Substitutions in a nanobody against a cupin barrel protein

The target was a Cupin 2 conserved barrel domain protein from the Terrabacteria group, and the starting design was a nanobody of 119 residues.

Target sequence: MQVIRKGSAPVERGTTFTGETTLERYLAGGAEGISLSVVHFKDGSRTHWHEHPGEQILFILEGRGRVGTEDEEIEVGPGDVIYTGPGERHWHGAAPGASMTHISITRGGPPVWGEPPE

Starting nanobody: EVQLQESGGGLVQAGGSLRLSCAASGRISSDYVFGWFRQAPGKEREFVAEINLKYDSTYYADSVKGRFTISRDNAKNTVYLQMNSLKPEDTAVYYCAAAEVYRGVYSYWGQGTQVTVSS

Folding the sequences together gives this model.
């Protein structure tokens, strides 16, 4: 059993976002394990399009978020859960003019990053 | 393994301009993001600008928008920071940084170059 305290991970700027986004990486499970990060989106920042080799779960902690696939875009808020399956191409982030914080849980290794969303 | 070397820093009067260069060596591909950070004495290092080499998308800190421009030279493995309308608060050590896209954070850092803006 391992307890990892809030605030114990360094806050780092992410590089695959459309604006200011920082993240705290609490678990780095690699290809075999579970990775967990807390991600802070500022001022409408969003991920680039991406997909994971495994599953991704997002849990919205604070603010107003938006998630998108090729077929739909959905606004999300605190307490909402977003699930994406292996290979499902999507983006997520803060709603326009808003900030948002979520937990990201992934399995199966690093994502494949694409272009910024429109 | 990537090595980064900054150049172009120096002393300049307020309102003036400087261009910083970051020469990259080692294994570089379009799957990199390059950025500039700065650190003033007694302050934490802060983000300045970044460029994604595959999409040529750029992002800037609010404090430098409209004054600074990040760019790259496709032939030279070099990233530039053009700094215009410089202010005394731009005084800092400027660091070039690079990230492999799949890692999502900056992993490679240069040694830094001093920029000093006098009133």
């Amino acid at each position: 059993m391992q307890v990892i305290r809030k605030g114990s991970a360094p806050v780092e700027r992410g590089t695959t976002f459309t604006g200011e986004t920082t993240l705290e990486r609490y678990l780095a499970g690699g290809a075999e394990g579970i990775s967990l990060s807390v991600v802070h989106f500022k001022d409408g920042s969003r991920t680039h399009w991406h997909e994971h080799p495994g599953e991704q779960i997002l849990f919205i902690l604070e603010g107003r978020g938006r998630v998108g696939t090729e077929d739909e875009e959905i606004e999300v808020g605190p307490g909402d859960v977003i699930y994406t399956g292996p290979g499902e191409r999507h983006w997520h982030g803060a709603a326009p003019g808003a900030s948002m914080t979520h937990i990201s849980i992934t399995r199966g290794g690093p994502p494949v990053w694409g272009e910024p969303p429109e | 393994e990537v090595q980064l070397q900054e150049s172009g820093g120096g002393l300049v009067q307020a309102g003036g301009s400087l261009r910083l260069s970051c020469a990259a060596s080692g294994r570089i591909s379009s799957d990199y993001v390059f950025g500039w950070f700065r650190q003033a004495p007694g302050k934490e290092r802060e983000f300045v600008a970044e460029i994604n080499l595959k999409y040529d998308s750029t992002y800037y800190a609010d404090s430098v928008k409209g004054r600074f421009t990040i760019s790259r030279d496709n032939a030279k493995n070099t990233v530039y920071l053009q700094m215009n309308s410089l202010k005394p608060e731009d005084t800092a050590v400027y660091y070039c940084a690079a990230a492999e896209v799949y890692r999502g954070v900056y992993s490679y850092w240069g040694q830094g170059t001093q920029v000093t803006v006098s009133s």

Numbering runs sequentially along each chain, not by an antibody scheme. All structures and binding changes were computed, and none was measured experimentally.

The nanobody sat mainly against the target's loop from Glu12 to Glu20 and its strand from Val112 to Glu115. Binder residues Val33, Ala99 and Tyr106 surrounded the loop's Thr15, which also hydrogen-bonded to the backbone of binder Gly104. Target Arg13 lay against binder Phe47 and formed a salt bridge with binder Glu50. In CDR2, Tyr59 rested on the loop and Tyr55 on the end of the strand, while Val101 in CDR3 met target Trp113. Each mutant was made from the best design so far, called the parent.

1. Asn52Lys replaced a CDR2 asparagine that only grazed target His48. Predicted binding was greatly improved, and this mutant became the parent. Lys52 lay against His48 and hydrogen-bonded to it and to the target backbone at Thr15 and Phe17. Lysine's length probably brought its amino group to acceptors that asparagine could not reach. The nanobody also shifted: among other changes, its Phe37 met target Arg13, and its Val101 gave up packing against target Trp113 while gaining a backbone hydrogen bond to Thr15.

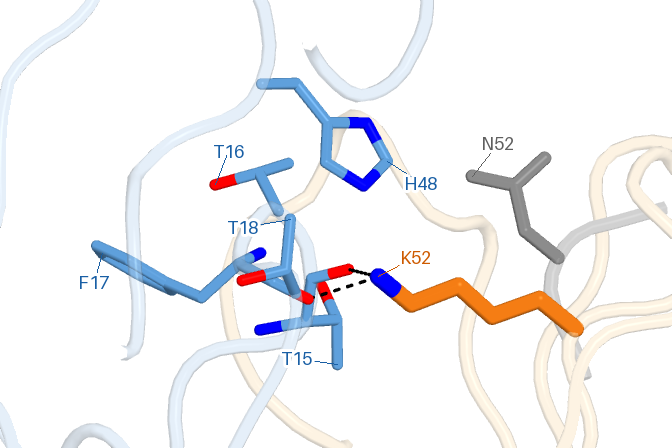
Asn52Lys, with the old side chain in gray, the new one in orange, and target Thr15, Thr16, Phe17, Thr18 and His48 in blue. Throughout, dashed lines are the polar contacts of just the one model drawn; the description keeps to bonds found in a majority of the models.

2. Glu100Tyr changed a CDR3 residue in marginal contact with target Thr15. The mutant came out far behind in the prediction. It could not be placed reliably on the target, and the glutamate's sparse contact did not explain the loss.

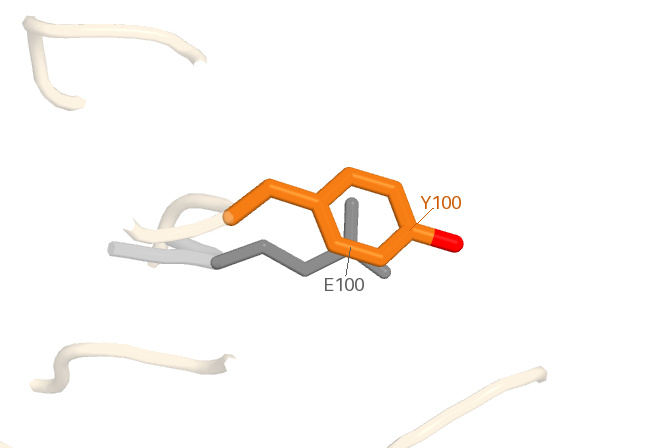
Glu100Tyr, with no target residue near enough to be drawn.

3. Tyr106Leu exchanged a CDR3 ring that rested on target Thr15 for a branched aliphatic group. Predicted affinity was much lower. Leucine still touched Thr15 and also reached target Arg13, so no missing partner accounted for the result. Perhaps the broad tyrosine ring fitted the loop better.

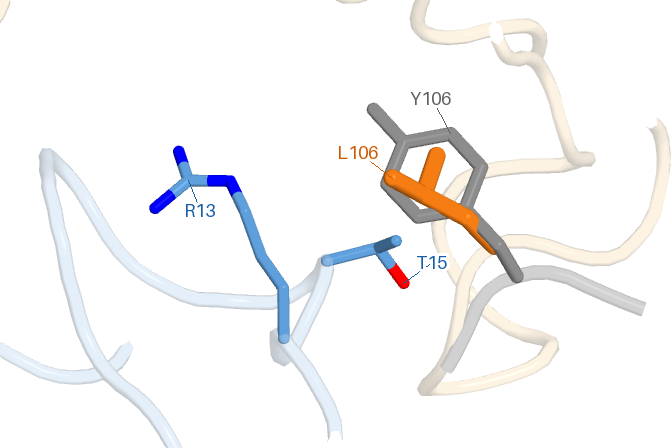
Tyr106Leu beside target Arg13 and Thr15.

4. Val33Arg altered the CDR1 residue that lay against target Thr15. This was predicted to impair binding severely, and no dependable model of the complex emerged. A long, charged side chain probably could not fit the space that the small valine filled.

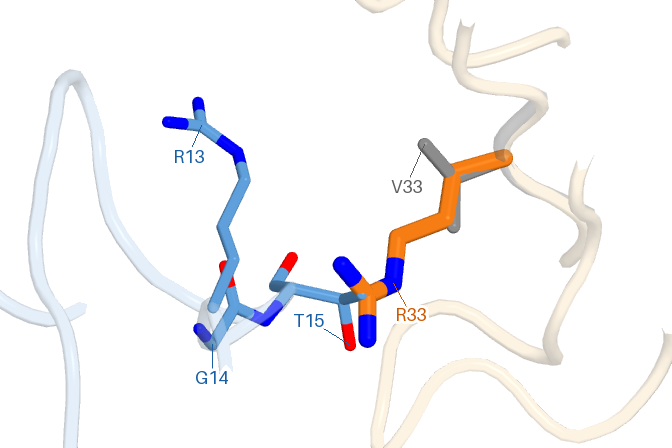
Val33Arg overlaid on the parent's pose, with target Arg13, Gly14 and Thr15.

5. Tyr102Gln replaced a CDR3 tyrosine that, in the parent, leaned on target Trp113. The substitution was predicted to strengthen binding and was carried forward with Lys52. Glutamine kept the packing and added a hydrogen bond to the Trp113 backbone, a likely source of the gain. Elsewhere, binder Ala99 regained contact with target Thr15, binder Lys52 and Val101 lost their hydrogen bonds to that residue, and binder Phe37 left target Arg13.

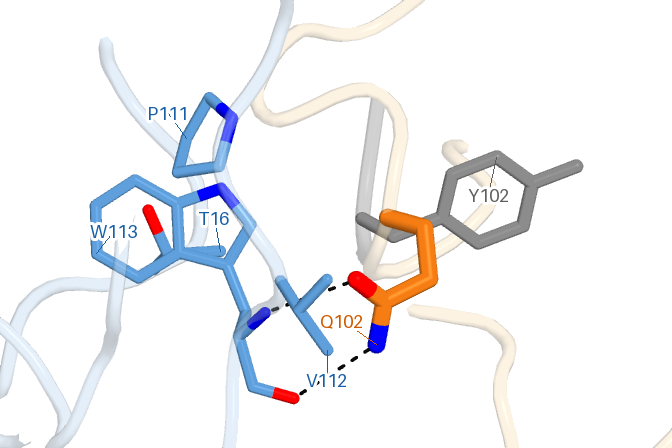
Tyr102Gln with target Thr16, Pro111, Val112 and Trp113.

6. Tyr59Trp enlarged the CDR2 ring that now lay over target Gly19 and Glu20. Predicted binding was reduced. Tryptophan touched the same residues, so the contacts offered no clear cause, although its bulk or its lack of a hydroxyl may have mattered.

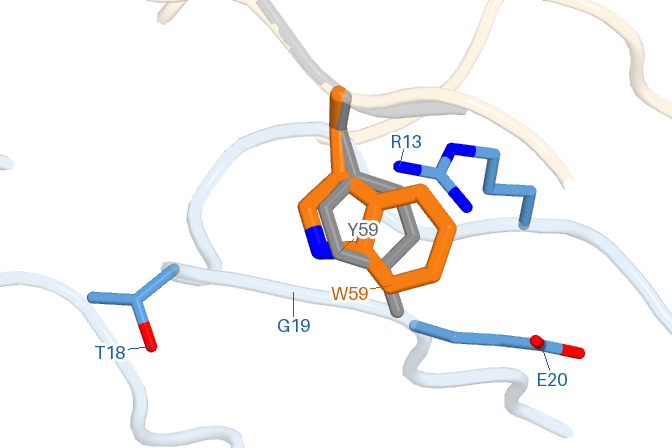
Tyr59Trp near target Arg13, Thr18, Gly19 and Glu20.

7. Tyr59Thr put a small polar residue in place of the same ring over target Gly19 and Glu20. This mutant fell behind the parent in the prediction. Threonine reached Gly19 but not Glu20, while binder Phe37 returned to target Arg13. Together with the tryptophan result, this suggested a site suited to tyrosine's size and shape.

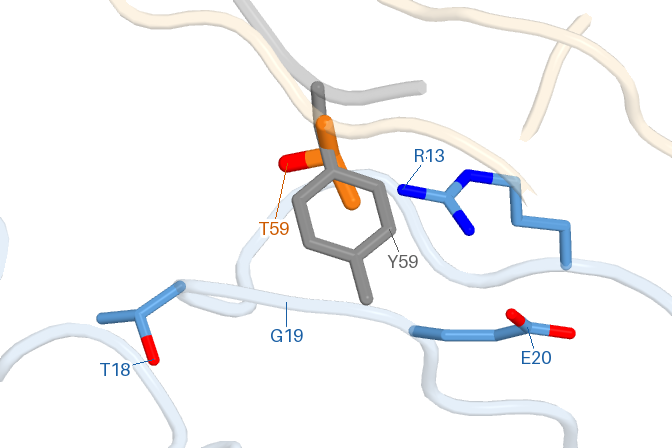
Tyr59Thr near target Arg13, Thr18, Gly19 and Glu20.

8. Gln102Leu removed the CDR3 amide that contacted target Trp113 and hydrogen-bonded to its backbone. Predicted affinity dropped sharply. Leucine preserved the packing but could not form the bond, and the surrounding contacts that had changed with Tyr102Gln reverted. Since tyrosine, glutamine and leucine all touched Trp113, the hydrogen bond was probably what set glutamine apart.

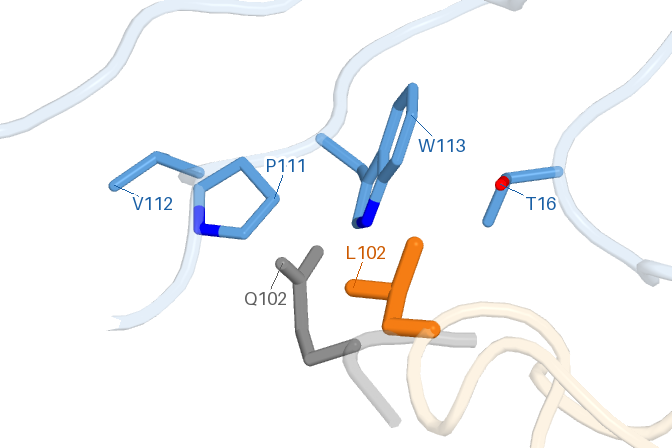
Gln102Leu with target Thr16, Pro111, Val112 and Trp113.

9. Tyr55His changed a CDR2 tyrosine that lay against target His48, Glu115 and Pro116 and hydrogen-bonded to the Gly114 backbone. It was predicted to weaken binding greatly. Histidine merely brushed Glu115, and among several other adjustments, binder Lys52 stopped packing against His48. The shorter ring apparently could not span the gap between His48 and the strand.

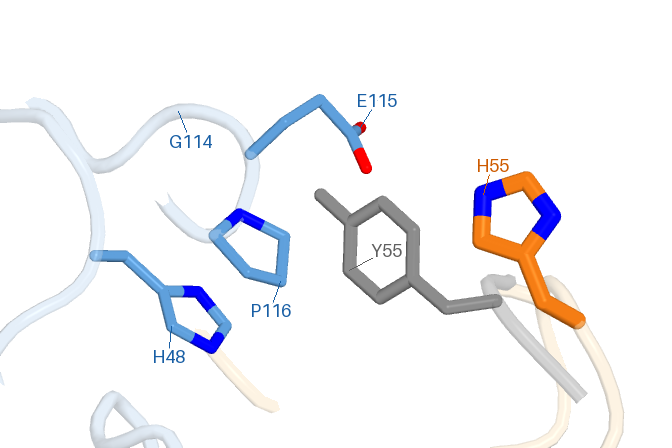
Tyr55His with target His48, Gly114, Glu115 and Pro116.

10. Tyr106Arg swapped the CDR3 ring on target Thr15 for a flexible, positively charged side chain. Predicted binding was much reduced, and the nanobody's position became uncertain. Loss of the ring and repulsion from nearby target Arg13 were both plausible causes.

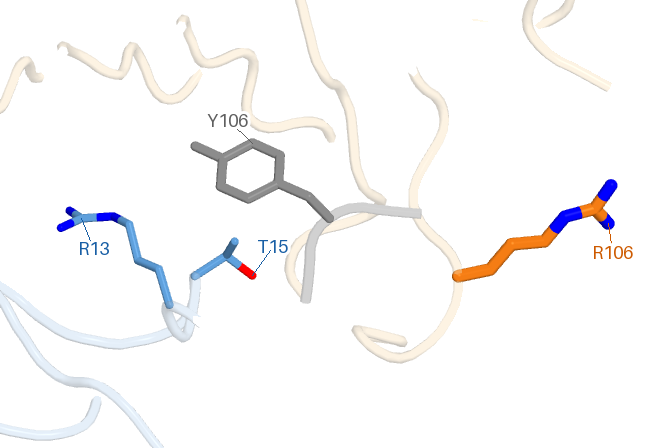
Tyr106Arg overlaid on the parent's pose, with target Arg13 and Thr15.

11. Glu50Trp replaced the CDR2 glutamate that formed the salt bridge with target Arg13. The prediction put this mutant far behind, with no trustworthy binding arrangement. Tryptophan both removed the charge and added bulk, and either change could have been responsible.

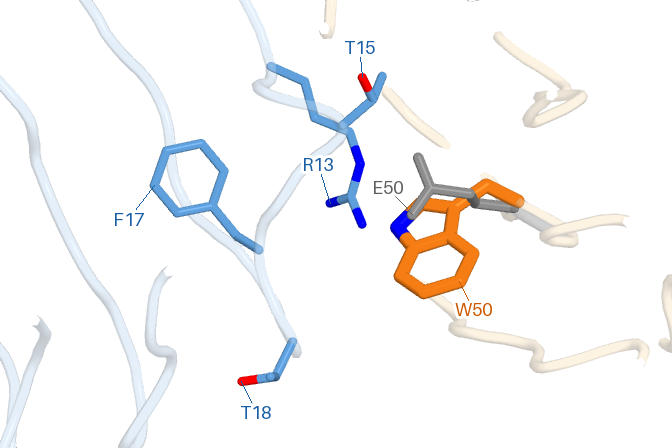
Glu50Trp overlaid on the parent's pose, with target Arg13, Thr15, Phe17 and Thr18.

12. Tyr55Val shortened the CDR2 side chain that bridged target His48 and the stretch from Gly114 to Pro116. Predicted affinity was lower. Valine retained only the Pro116 contact, but neighboring binder Lys54 gained a salt bridge with target Glu115. That partial compensation may explain why valine cost less than histidine.

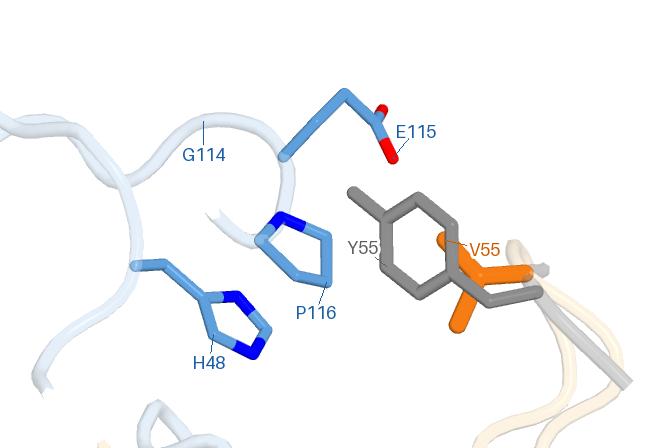
Tyr55Val with target His48, Gly114, Glu115 and Pro116.

13. Tyr106His placed a smaller ring where the CDR3 tyrosine met target Thr15. The change was predicted to impair binding. Histidine stayed on Thr15, although binder Ala99 lost its contact there. The penalty was milder than with leucine or arginine, suggesting that a flat aromatic ring supplied part of what tyrosine offered.

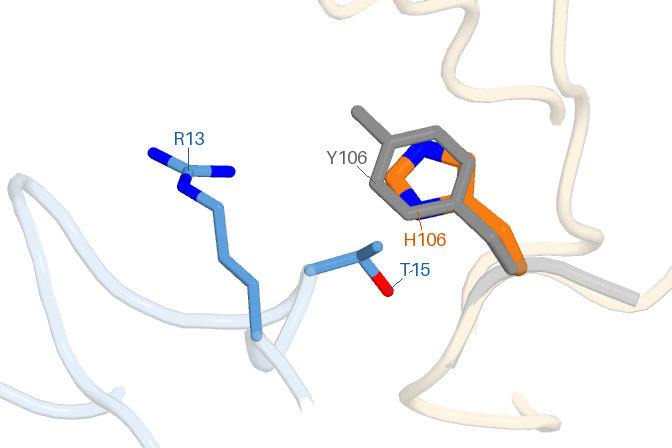
Tyr106His beside target Arg13 and Thr15.

14. Val33Lys lengthened the CDR1 side chain against target Thr15 and gave it a positive charge. Predicted binding fell steeply, and the complex could not be modelled with confidence. As with arginine, the likely difficulty was fitting a long, charged group into a snug site.

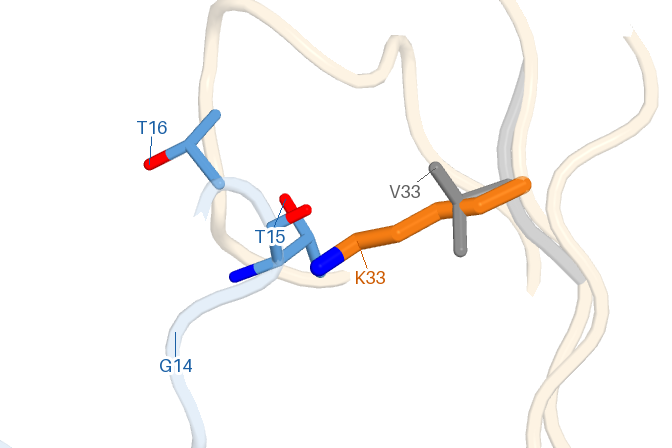
Val33Lys overlaid on the parent's pose, with target Gly14, Thr15 and Thr16.

15. Tyr59Pro replaced the CDR2 ring covering target Gly19 and Glu20. Predicted affinity was far lower. Proline only skimmed target Arg13 and Thr18. Binder Phe37 and Tyr106 gained contact with Arg13, while binder Ala99 left target Thr15. Proline restricts the backbone and lacks an amide hydrogen, which may be why it fared worse than threonine or tryptophan.

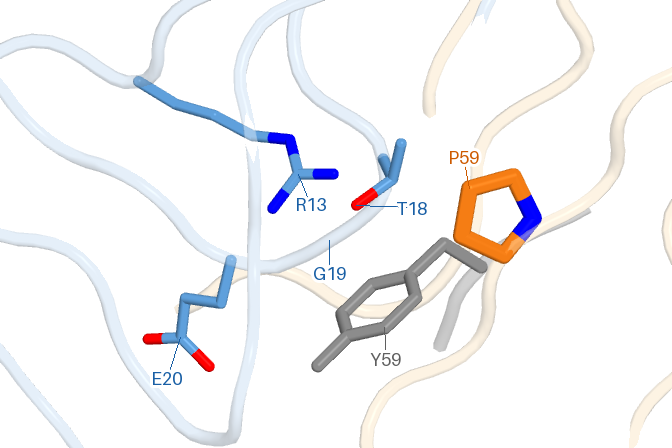
Tyr59Pro near target Arg13, Thr18, Gly19 and Glu20.

16. Val101Phe enlarged a CDR3 residue that scarcely reached target Thr16 and Trp113. The mutant came out ahead in the prediction, and the substitution was kept. Phenylalanine settled against target Thr16, His48 and Trp113, probably filling space between loop and strand that valine had left open.

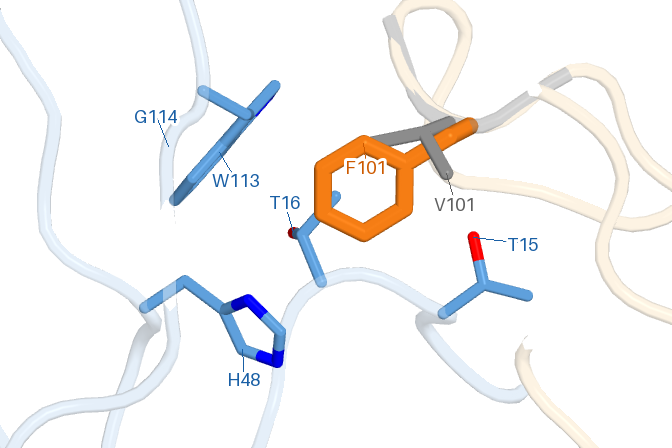
Val101Phe among target Thr15, Thr16, His48, Trp113 and Gly114.

The best design overall was Asn52Lys/Val101Phe/Tyr102Gln. Its predicted binding was much stronger than that of the starting nanobody, and its interface was modelled with confidence.

Final nanobody: EVQLQESGGGLVQAGGSLRLSCAASGRISSDYVFGWFRQAPGKEREFVAEIKLKYDSTYYADSVKGRFTISRDNAKNTVYLQMNSLKPEDTAVYYCAAAEFQRGVYSYWGQGTQVTVSS

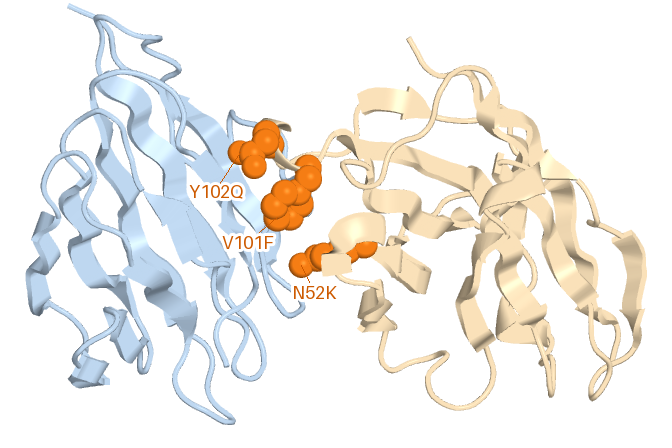
The whole final complex, with the target in pale blue, the binder in pale orange and the substituted side chains as orange spheres.

The predictions favored a binder that held the target's Thr15 loop, His48 and Trp113 strand together. At the loop, they favored a compact, nonpolar Val33 and an aromatic Tyr106 against target Thr15, an acidic Glu50 opposite target Arg13, and Tyr59 over target Gly19 and Glu20. Binder Phe47 and Gly104 also held this loop but were never varied. Toward His48 and the strand, the preferred binder residues either reached the target backbone with a hydrogen bond, as Lys52 and Gln102 did, supplied a broad ring, as Phe101 did, or did both, as Tyr55 did.

The predictions disfavored long, positive side chains at binder positions 33 and 106, tryptophan at 50, leucine at 102 and, for unclear reasons, tyrosine at 100. Every tested replacement of the binder's Tyr55, Tyr59 or Tyr106 also reduced predicted binding. What they rewarded was extending a side chain that hardly reached the target, or adding a hydrogen bond to the target backbone while keeping that side chain's packing.